# Designing a nanobody against a YdhG-like protein

The target is a YdhG-like domain-containing protein from a Tissierellia bacterium.

Target sequence: MKSNVDNYLEQNPRWKEIIIALRELLKPLDLAETISGGDISYTYQGRDVATIESLSRHVSLVFSKGVLLEDTDSVLEEPENGSIINRQLSFTTTEAVADRAEVIADFFDQAIELEKDGVKSVTEPDD

Starting nanobody, numbered sequentially along the chain: QVQLVETGGGLVQAGGSLRLSCAASGNTSGITLMGWYRQAPGKQRELVAAILNDGDMLYADSVQGRFTISRDNAKNAVYLQMNSLTPEDTAVYFCNARSPSSRGRLGNHYYWGQGTQVTVSS

The predicted pose of the binder on its target:
């Protein structure tokens, strides 16, 4: 009866309430939720859309192609690891999740549309 | 501020080619991504191709293998070579550029061109 994500929450009690709040926002979306690489992964038809990462000081919601999202309120953060393509939102409270619910939904709508369009990196096109 | 000017649109027969150009002017030193979006009548604007400041290129599945994005850093320009065009490629094509906001690593400024019409006849 317990999912792998339920087990993940039991192993990460510090951020459990924030992660639950995020999962509730994402529940109506057409995404698969799994554990991948020690994080909660959201995919559209097998393609990475976002992850929830539990860190020492916060929870991060990381958009795998975040640089392509239109961020009119300028709220997406560049990750510390220097990724050019990932963008994230950081949370330390459930109130922050609730306050950003509409922005989160908009970013996911955009991110899902990118995957419906099959947007992907091409490392070496032949000329 | 950054200004974007698209050129190269027009009418072309199916199977033909067009090359779009987008020149950026103004404070361009911070641009981290340039790309092309398109919007067909009755549809939402969709990403066609983007090129990142590390040179990585991304394409929508519908154009992969037919379209090539490239950049000339000396001219602050991005190009879209469109080959094997079909009527489904008919749309207004918009150049887009992004740079970091004045808030450090938080957020981006977004710049859009006015768009250039591409019409592919059968």
């Amino acid at each position: 009866m317990k999912s792998n994500v339920d087990n993940y929450l039991e192993q990460n009690p510090r951020w459990k309430e924030i992660i639950i709040a995020l999962r509730e926002l994402l529940k109506p979306l057409d995404l698969a939720e799994t554990i991948s690489g020690g994080d909660i992964s959201y995919t559209y038809q097998g393609r990475d859309v976002a992850t929830i990462e539990s860190l020492s000081r916060h929870v991060s919601l990381v958009f795998s192609k975040g640089v392509l999202l239109e961020d009119t309120d300028s709220v997406l953060e560049e990750p510390e690891n220097g990724s050019i393509i990932n963008r994230q939102l950081s949370f330390t409270t459930t109130e922050a999740v609730a306050d950003r619910a509409e922005v989160i939904a908009d970013f996911f709508d955009q991110a899902i549309e990118l995957e419906k369009d099959g947007v992907k990196s091409v490392t070496e096109p032949d000329d | 501020q950054v200004q974007l000017v698209e050129t190269g649109g027009g009418l072309v027969q199916a199977g033909g080619s067009l090359r779009l150009s987008c020149a950026a002017s103004g404070n361009t030193s911070g641009i981290t991504l340039m790309g092309w979006y398109r919007q067909a009548p009755g549809k939402q604007r969709e990403l066609v191709a983007a090129i990142l400041n590390d040179g990585d290129m991304l394409y929508a599945d519908s154009v992969q293998g037919r379209f090539t994005i490239s950049r000339d850093n000396a001219k602050n320009a991005v190009y879209l070579q469109m080959n094997s065009l079909t009527p489904e490629d008919t749309a207004v094509y918009f150049c887009n550029a992004r740079s970091p906001s004045s808030r450090g690593r938080l957020g981006n400024h977004y710049y859009w061109g006015q768009g250039t019409q591409v019409t592919v006849s059968s």

All structures and binding outcomes here are computer predictions, not measurements.

## CDR3 and its neighbouring loops

Q: In the nanobody's CDR3, Leu106 rests against target Val75 and Glu77, and Gly107 forms a backbone hydrogen bond with target Leu76. What do Leu106Glu and Gly107Lys do?

A: They are predicted to strengthen binding, and this mutant becomes the parent, the design that later mutants build on. Both new residues only graze target Ser74, Lys107 also brushes target Thr72, and binder Arg105 loses its backbone bond to target Glu78. These contacts do not explain the gain.

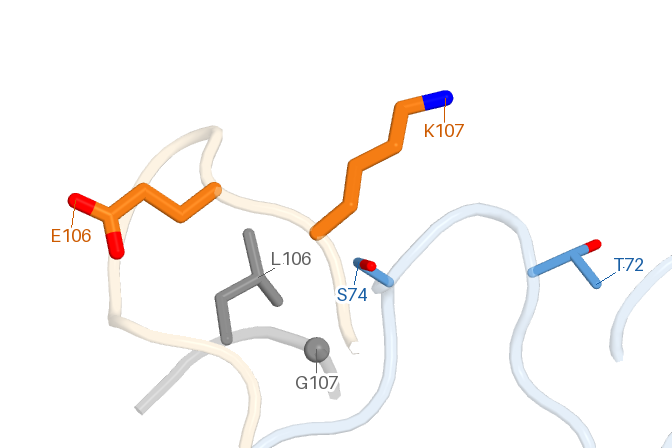
Gly107Lys and Leu106Glu near target Thr72 and Ser74, with old side chains gray, new ones orange and target residues blue. In every panel, a dashed line is a polar contact in that particular model; some don't hold up in repeat predictions, and the text doesn't count them.

Q: CDR2's Leu52 lies against target Ile84 and Ile85, while CDR3's Asn108 hydrogen-bonds to target Asp71 and Ser74. How does Leu52Tyr with Asn108Pro fare?

A: Predicted binding weakens sharply, with no reliable complex, so the parent stays. Tyrosine may crowd the isoleucines, and proline cannot donate hydrogen bonds.

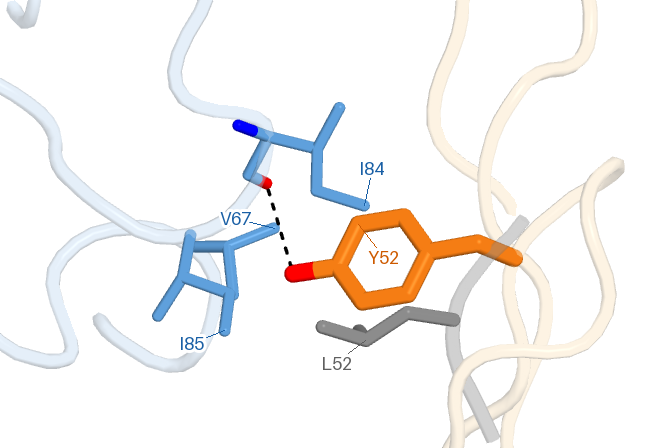
Leu52Tyr with target Val67, Ile84 and Ile85.

Q: CDR1's Leu33 touches target Val67. In CDR3, Arg98 hydrogen-bonds to the backbone of target Val67, Leu68 and Leu69, while Pro100 and Glu106 skim target Glu78 and Ser74, respectively. What follows from Leu33Tyr, Arg98Lys, Pro100Lys and Glu106Thr?

A: The mutant is predicted to weaken binding and is dropped. Tyr33 reaches target Leu68 and Lys100 forms a salt bridge with target Glu78, but Lys98 loses the bond to Leu68. Arginine's branched tip may serve this row of backbone carbonyls better than a single amine.

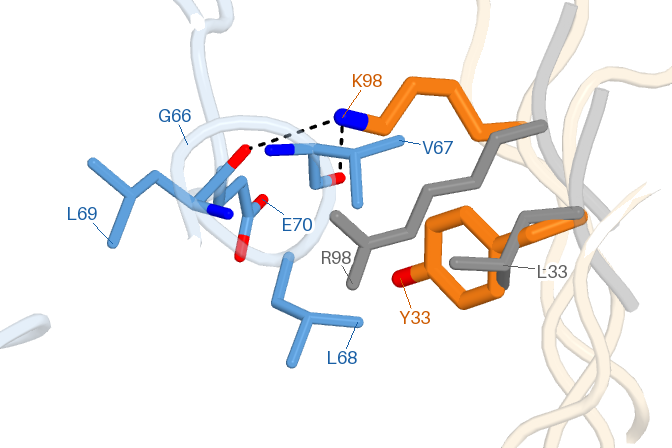
Arg98Lys and Leu33Tyr beside target Val67, Leu68 and Leu69.

Q: Binder Thr32 and Leu33 meet target Val67, and Glu106 grazes target Ser74. CDR2's Tyr59 pairs its backbone with target Lys120 and leans on target Val122. What about Thr32Gln, Leu33Trp, Tyr59Glu and Glu106Asn?

A: Together they are predicted to weaken binding greatly and are discarded. No dependable pose emerges. Tryptophan's bulk or a charge beside Val122 could be responsible.

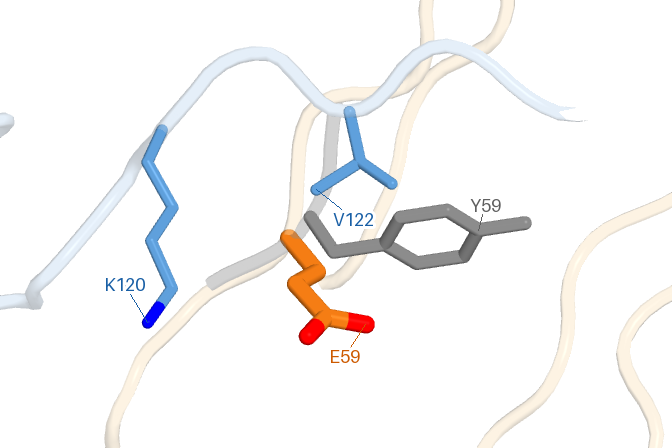
Tyr59Glu with target Lys120 and Val122.

Q: Binder Arg98 bonds to the target's Val67–Leu69 backbone, Asn108 to its Asp71 and Ser74, and Pro100 and Ser101 brush its Glu78. What happens with Arg98Phe, Pro100His, Ser101Asn and Asn108His?

A: A steep fall in predicted binding leaves the parent in place, and the complex cannot be modelled with confidence. Phenylalanine cannot supply arginine's hydrogen bonds, which plausibly contributes.

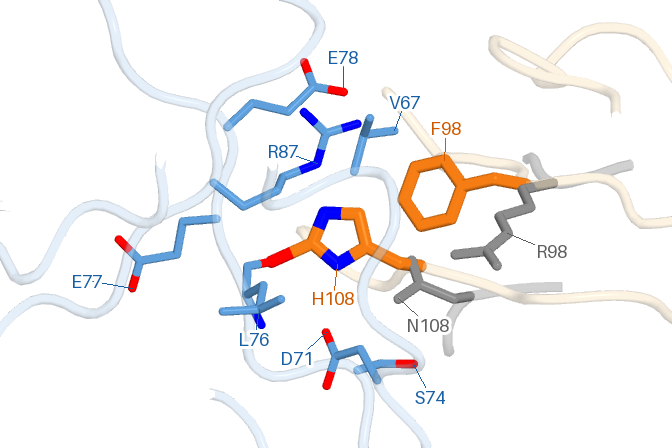
Asn108His and Arg98Phe with target Val67, Asp71 and Ser74.

Q: CDR3's Tyr110 lies on target Glu70 and Asp71 and hydrogen-bonds to the backbone of target Leu69 and Asp71. Pro100 hardly reaches target Glu78. How do Pro100Ala and Tyr110Phe compare with the parent?

A: They are predicted to weaken binding, so neither is kept. Phe110 still covers the loop but makes no hydrogen bonds, while Ala100 remains peripheral. The missing hydroxyl is the likelier cause, although losing proline could also loosen CDR3.

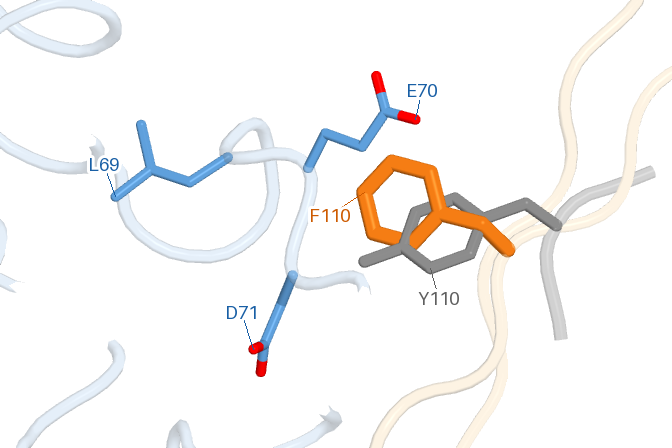
Tyr110Phe against target Leu69, Glu70 and Asp71.

## The CDR2 strand and nearby CDR3 positions

Q: CDR2's Leu58 sits against target Lys65, Val119, Lys120 and Ser121, and binder Pro100 skims target Glu78. What is the effect of Leu58Phe with Pro100Leu?

A: The pair is predicted to strengthen binding and gives the new parent. Phe58 extends to target Val67, Leu68 and Ile85, and Leu100 also settles on Val67. Better burial of this hydrophobic patch probably outweighs a lost hydrogen bond from binder Asp56 to target Ser121, though neither mutation can be credited alone.

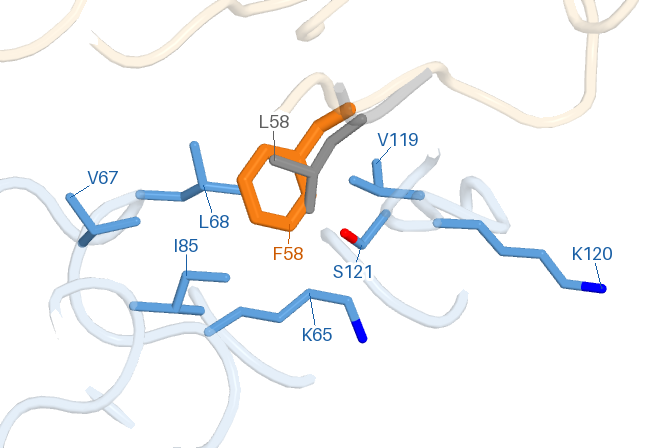
Leu58Phe among target Lys65, Val67, Leu68, Ile85, Val119, Lys120 and Ser121.

Q: Binder Phe58 and Leu100 cover that patch, Ala50 brushes target Leu68, and Asp56 grazes target Ile84, Ile85 and Val122. Where do Ala50Asp, Asp56Asn, Phe58His and Leu100Ile lead?

A: Binding is predicted to weaken greatly, without a trustworthy pose, and the mutant is set aside. A charge near Leu68 and a more polar ring may both be costly to bury.

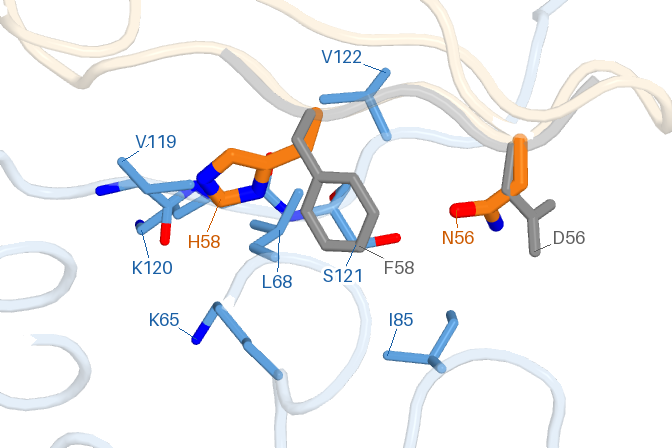
Phe58His and Asp56Asn, laid onto the parent's pose, near target Leu68, Ile85, Val119 and Val122.

Q: Binder Leu52 contacts target Ile84, and Tyr59 contacts target Lys120 and Val122. Asn108 and Tyr110 both hydrogen-bond to target Asp71. What do Leu52Ser, Tyr59Val, Asn108His and Tyr110Phe bring?

A: They bring a large predicted weakening, and the parent stands. Val59 preserves tyrosine's contacts, but Ser52 scarcely reaches Ile84, and neither His108 nor Phe110 hydrogen-bonds to the target. These losses appear to outweigh a new salt bridge between binder Asp61 and target Lys120.

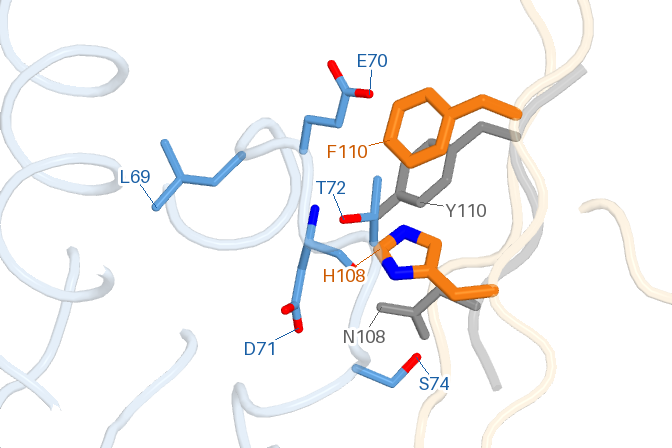
Asn108His and Tyr110Phe beside target Glu70, Asp71 and Ser74.

Q: Binder Tyr59 pairs with target Lys120, Arg98 bonds to the target's Val67–Leu69 backbone, Leu100 touches target Val67, and Tyr110 lies on target Glu70 and Asp71. What comes of Tyr59Pro, Arg98Pro, Leu100Ile and Tyr110Arg?

A: This mutant is predicted to weaken binding severely and is not kept. Its placement is uncertain. Proline lacks both the backbone NH used in strand pairing and arginine's side-chain donors, so either proline could be disruptive.

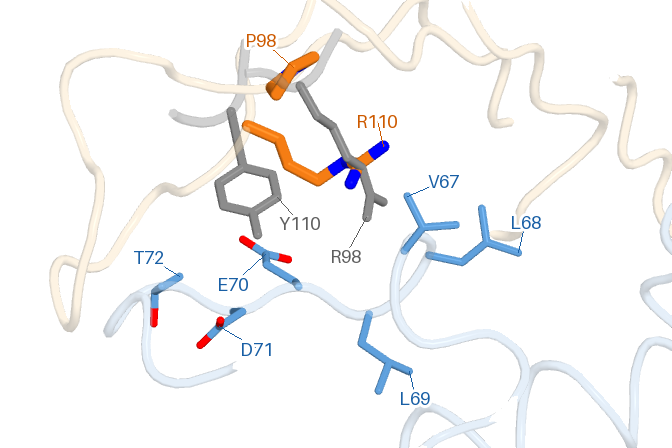
Tyr110Arg and Arg98Pro, laid onto the parent's pose, along target Val67 to Thr72.

Q: Binder Phe58 nestles among target Val67, Leu68, Ile85 and Val119, while CDR3's Ser102 just reaches target Glu78. How does Phe58Gln with Ser102Asp perform?

A: Predicted binding is far weaker, no convincing complex forms, and the parent remains. Glutamine may cover the hydrophobic patch poorly, or aspartate may repel Glu78.

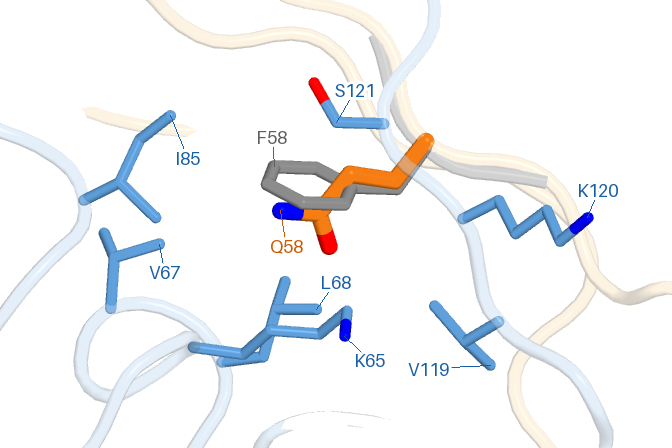
Phe58Gln, laid onto the parent's pose, with target Val67, Leu68, Ile85 and Val119.

## The edges and centre of the interface

Q: CDR2's Asp54 rests on target Ile84, and Gly55 brushes target Glu124. Binder Ser102 skims target Glu78, and Asn108 bonds to target Asp71 and Ser74. What results from Asp54Ser, Gly55Asn, Ser102Asp and Asn108Ser?

A: Predicted binding is essentially unchanged, so the parent is retained. Ser108 keeps only the backbone bond to Ser74, suggesting that asparagine's bonds to Asp71 are dispensable here. Asp102 is tolerated despite the like charge of Glu78, which points to Phe58Gln as the main problem in the previous mutant.

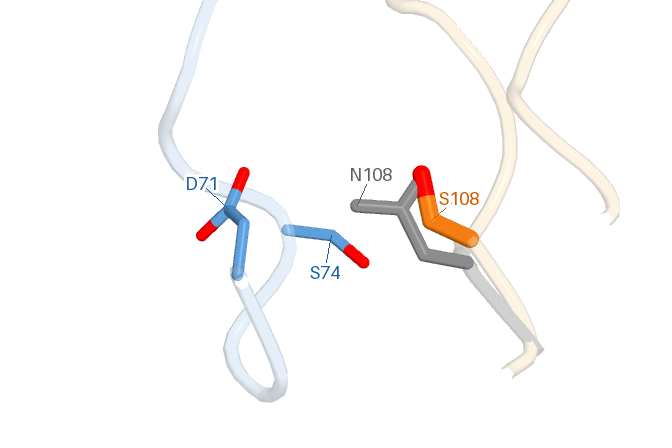
Asn108Ser with target Asp71 and Ser74.

Q: Binder Leu33 touches target Val67, Asp56 grazes target Ile84, Ile85 and Val122, and Ser102 brushes target Glu78. CDR2's Met57 pairs its backbone with target Val122 and lies against it and Glu124. What do Leu33Val, Asp56Thr, Met57Ile and Ser102Thr do?

A: They are predicted to strengthen binding, and all pass into the new parent. Ile57 keeps the pairing with Val122, the other new residues touch only lightly, and framework Leu47 regains a contact with target Leu114. The contacts explain little, but beta-branched threonine and isoleucine may steady the CDR2 strand.

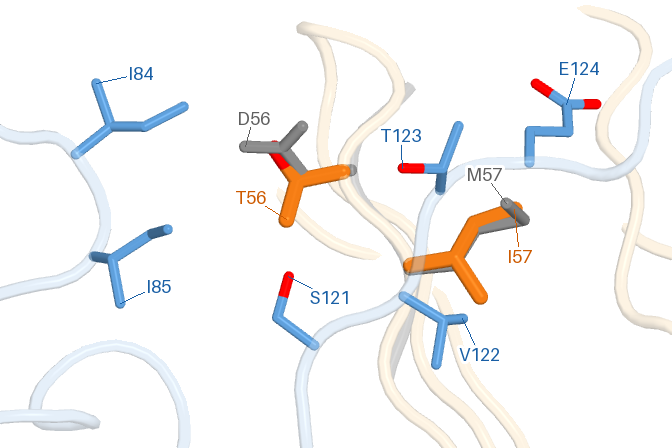
Met57Ile and Asp56Thr near target Ile85, Ser121, Val122 and Glu124.

Q: Binder Ala50 brushes target Leu68, Leu52 contacts target Val67 and Ile84, Ile57 pairs with target Val122, and Phe58 covers target Leu68, Ile85 and Val119. What about Ala50Lys, Leu52Ala, Ile57Leu and Phe58Arg?

A: The prediction is for much weaker binding with no settled pose, so the parent is kept. Positive charges in a hydrophobic patch bordered by target Lys65 and Lys120 are a likely liability, as is shortening Leu52.

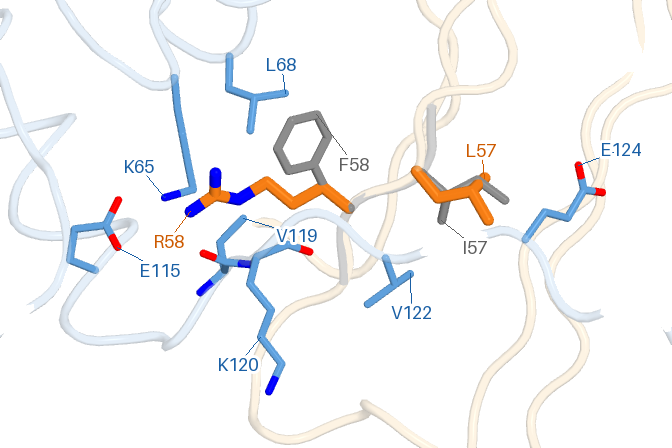
Phe58Arg and Ile57Leu, laid onto the parent's pose, with target Lys65, Leu68, Val119, Lys120 and Val122.

Q: Binder Asp54 touches target Ile84, Gly55 skims target Glu124, Arg98 bonds to the target's Val67–Leu69 backbone, and Tyr110 bonds to its Asp71. How do Asp54Asn, Gly55Phe, Arg98Leu and Tyr110Lys fare?

A: They are predicted to weaken binding greatly and are rejected. Leu98 and Lys110 make none of the former hydrogen bonds, and binder Leu47 and Leu100 lose their contacts with target Leu68 and Val67, respectively. CDR3's grip on this stretch seems to support the packing around it.

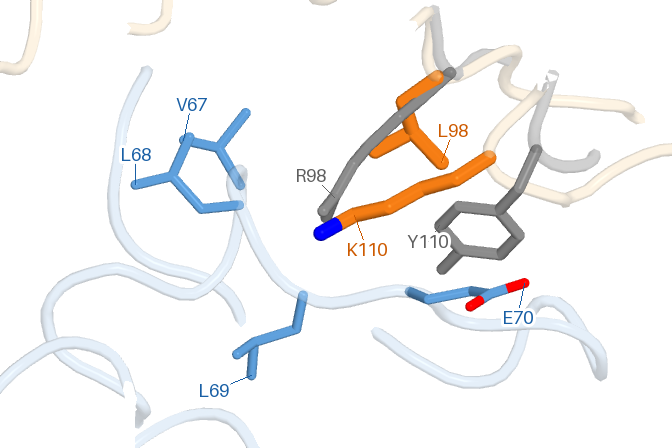
Tyr110Lys and Arg98Leu along target Val67 to Glu70.

## What the target wants

The best design carries Leu33Val, Asp56Thr, Met57Ile, Leu58Phe, Pro100Leu, Ser102Thr, Leu106Glu and Gly107Lys. It is predicted to bind far more strongly than the starting nanobody, with a confidently modelled interface.

Final sequence: QVQLVETGGGLVQAGGSLRLSCAASGNTSGITVMGWYRQAPGKQRELVAAILNDGTIFYADSVQGRFTISRDNAKNAVYLQMNSLTPEDTAVYFCNARSLSTRGREKNHYYWGQGTQVTVSS

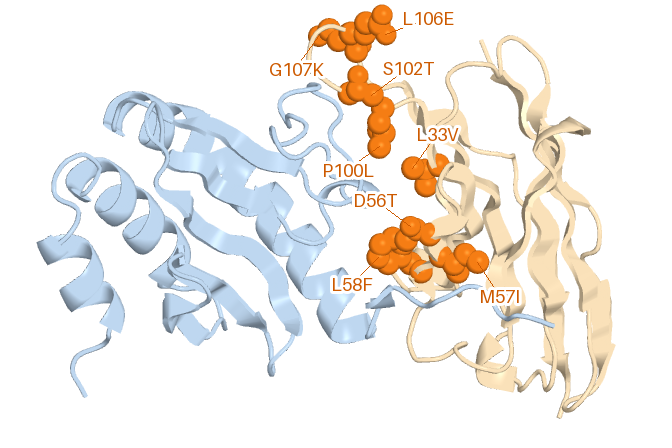
The final complex, with the target pale blue, the binder pale orange and side chains that differ from the start as orange spheres.

The predictions favor hydrophobic cover over target Val67, Leu68, Ile84, Ile85, Leu114 and Val119, supplied by binder Leu47, Leu52, Phe58 and Leu100. They favor backbone pairing of binder positions 57 and 59 with target Val122 and Lys120, continued by Asp61 at target Asp117 and Gly118. They also favor hydrogen-bond donors for the target's Val67–Asp71 backbone, namely Arg98 and Tyr110. Binder positions 102 and 108 seem more forgiving, accepting some small polar substitutes.

Because mutations come in groups, individual roles remain inferences. Still, the predictions argue against polar or charged replacements at binder positions 50 and 58, proline in the paired strand, and replacing Leu52, Arg98 or Tyr110.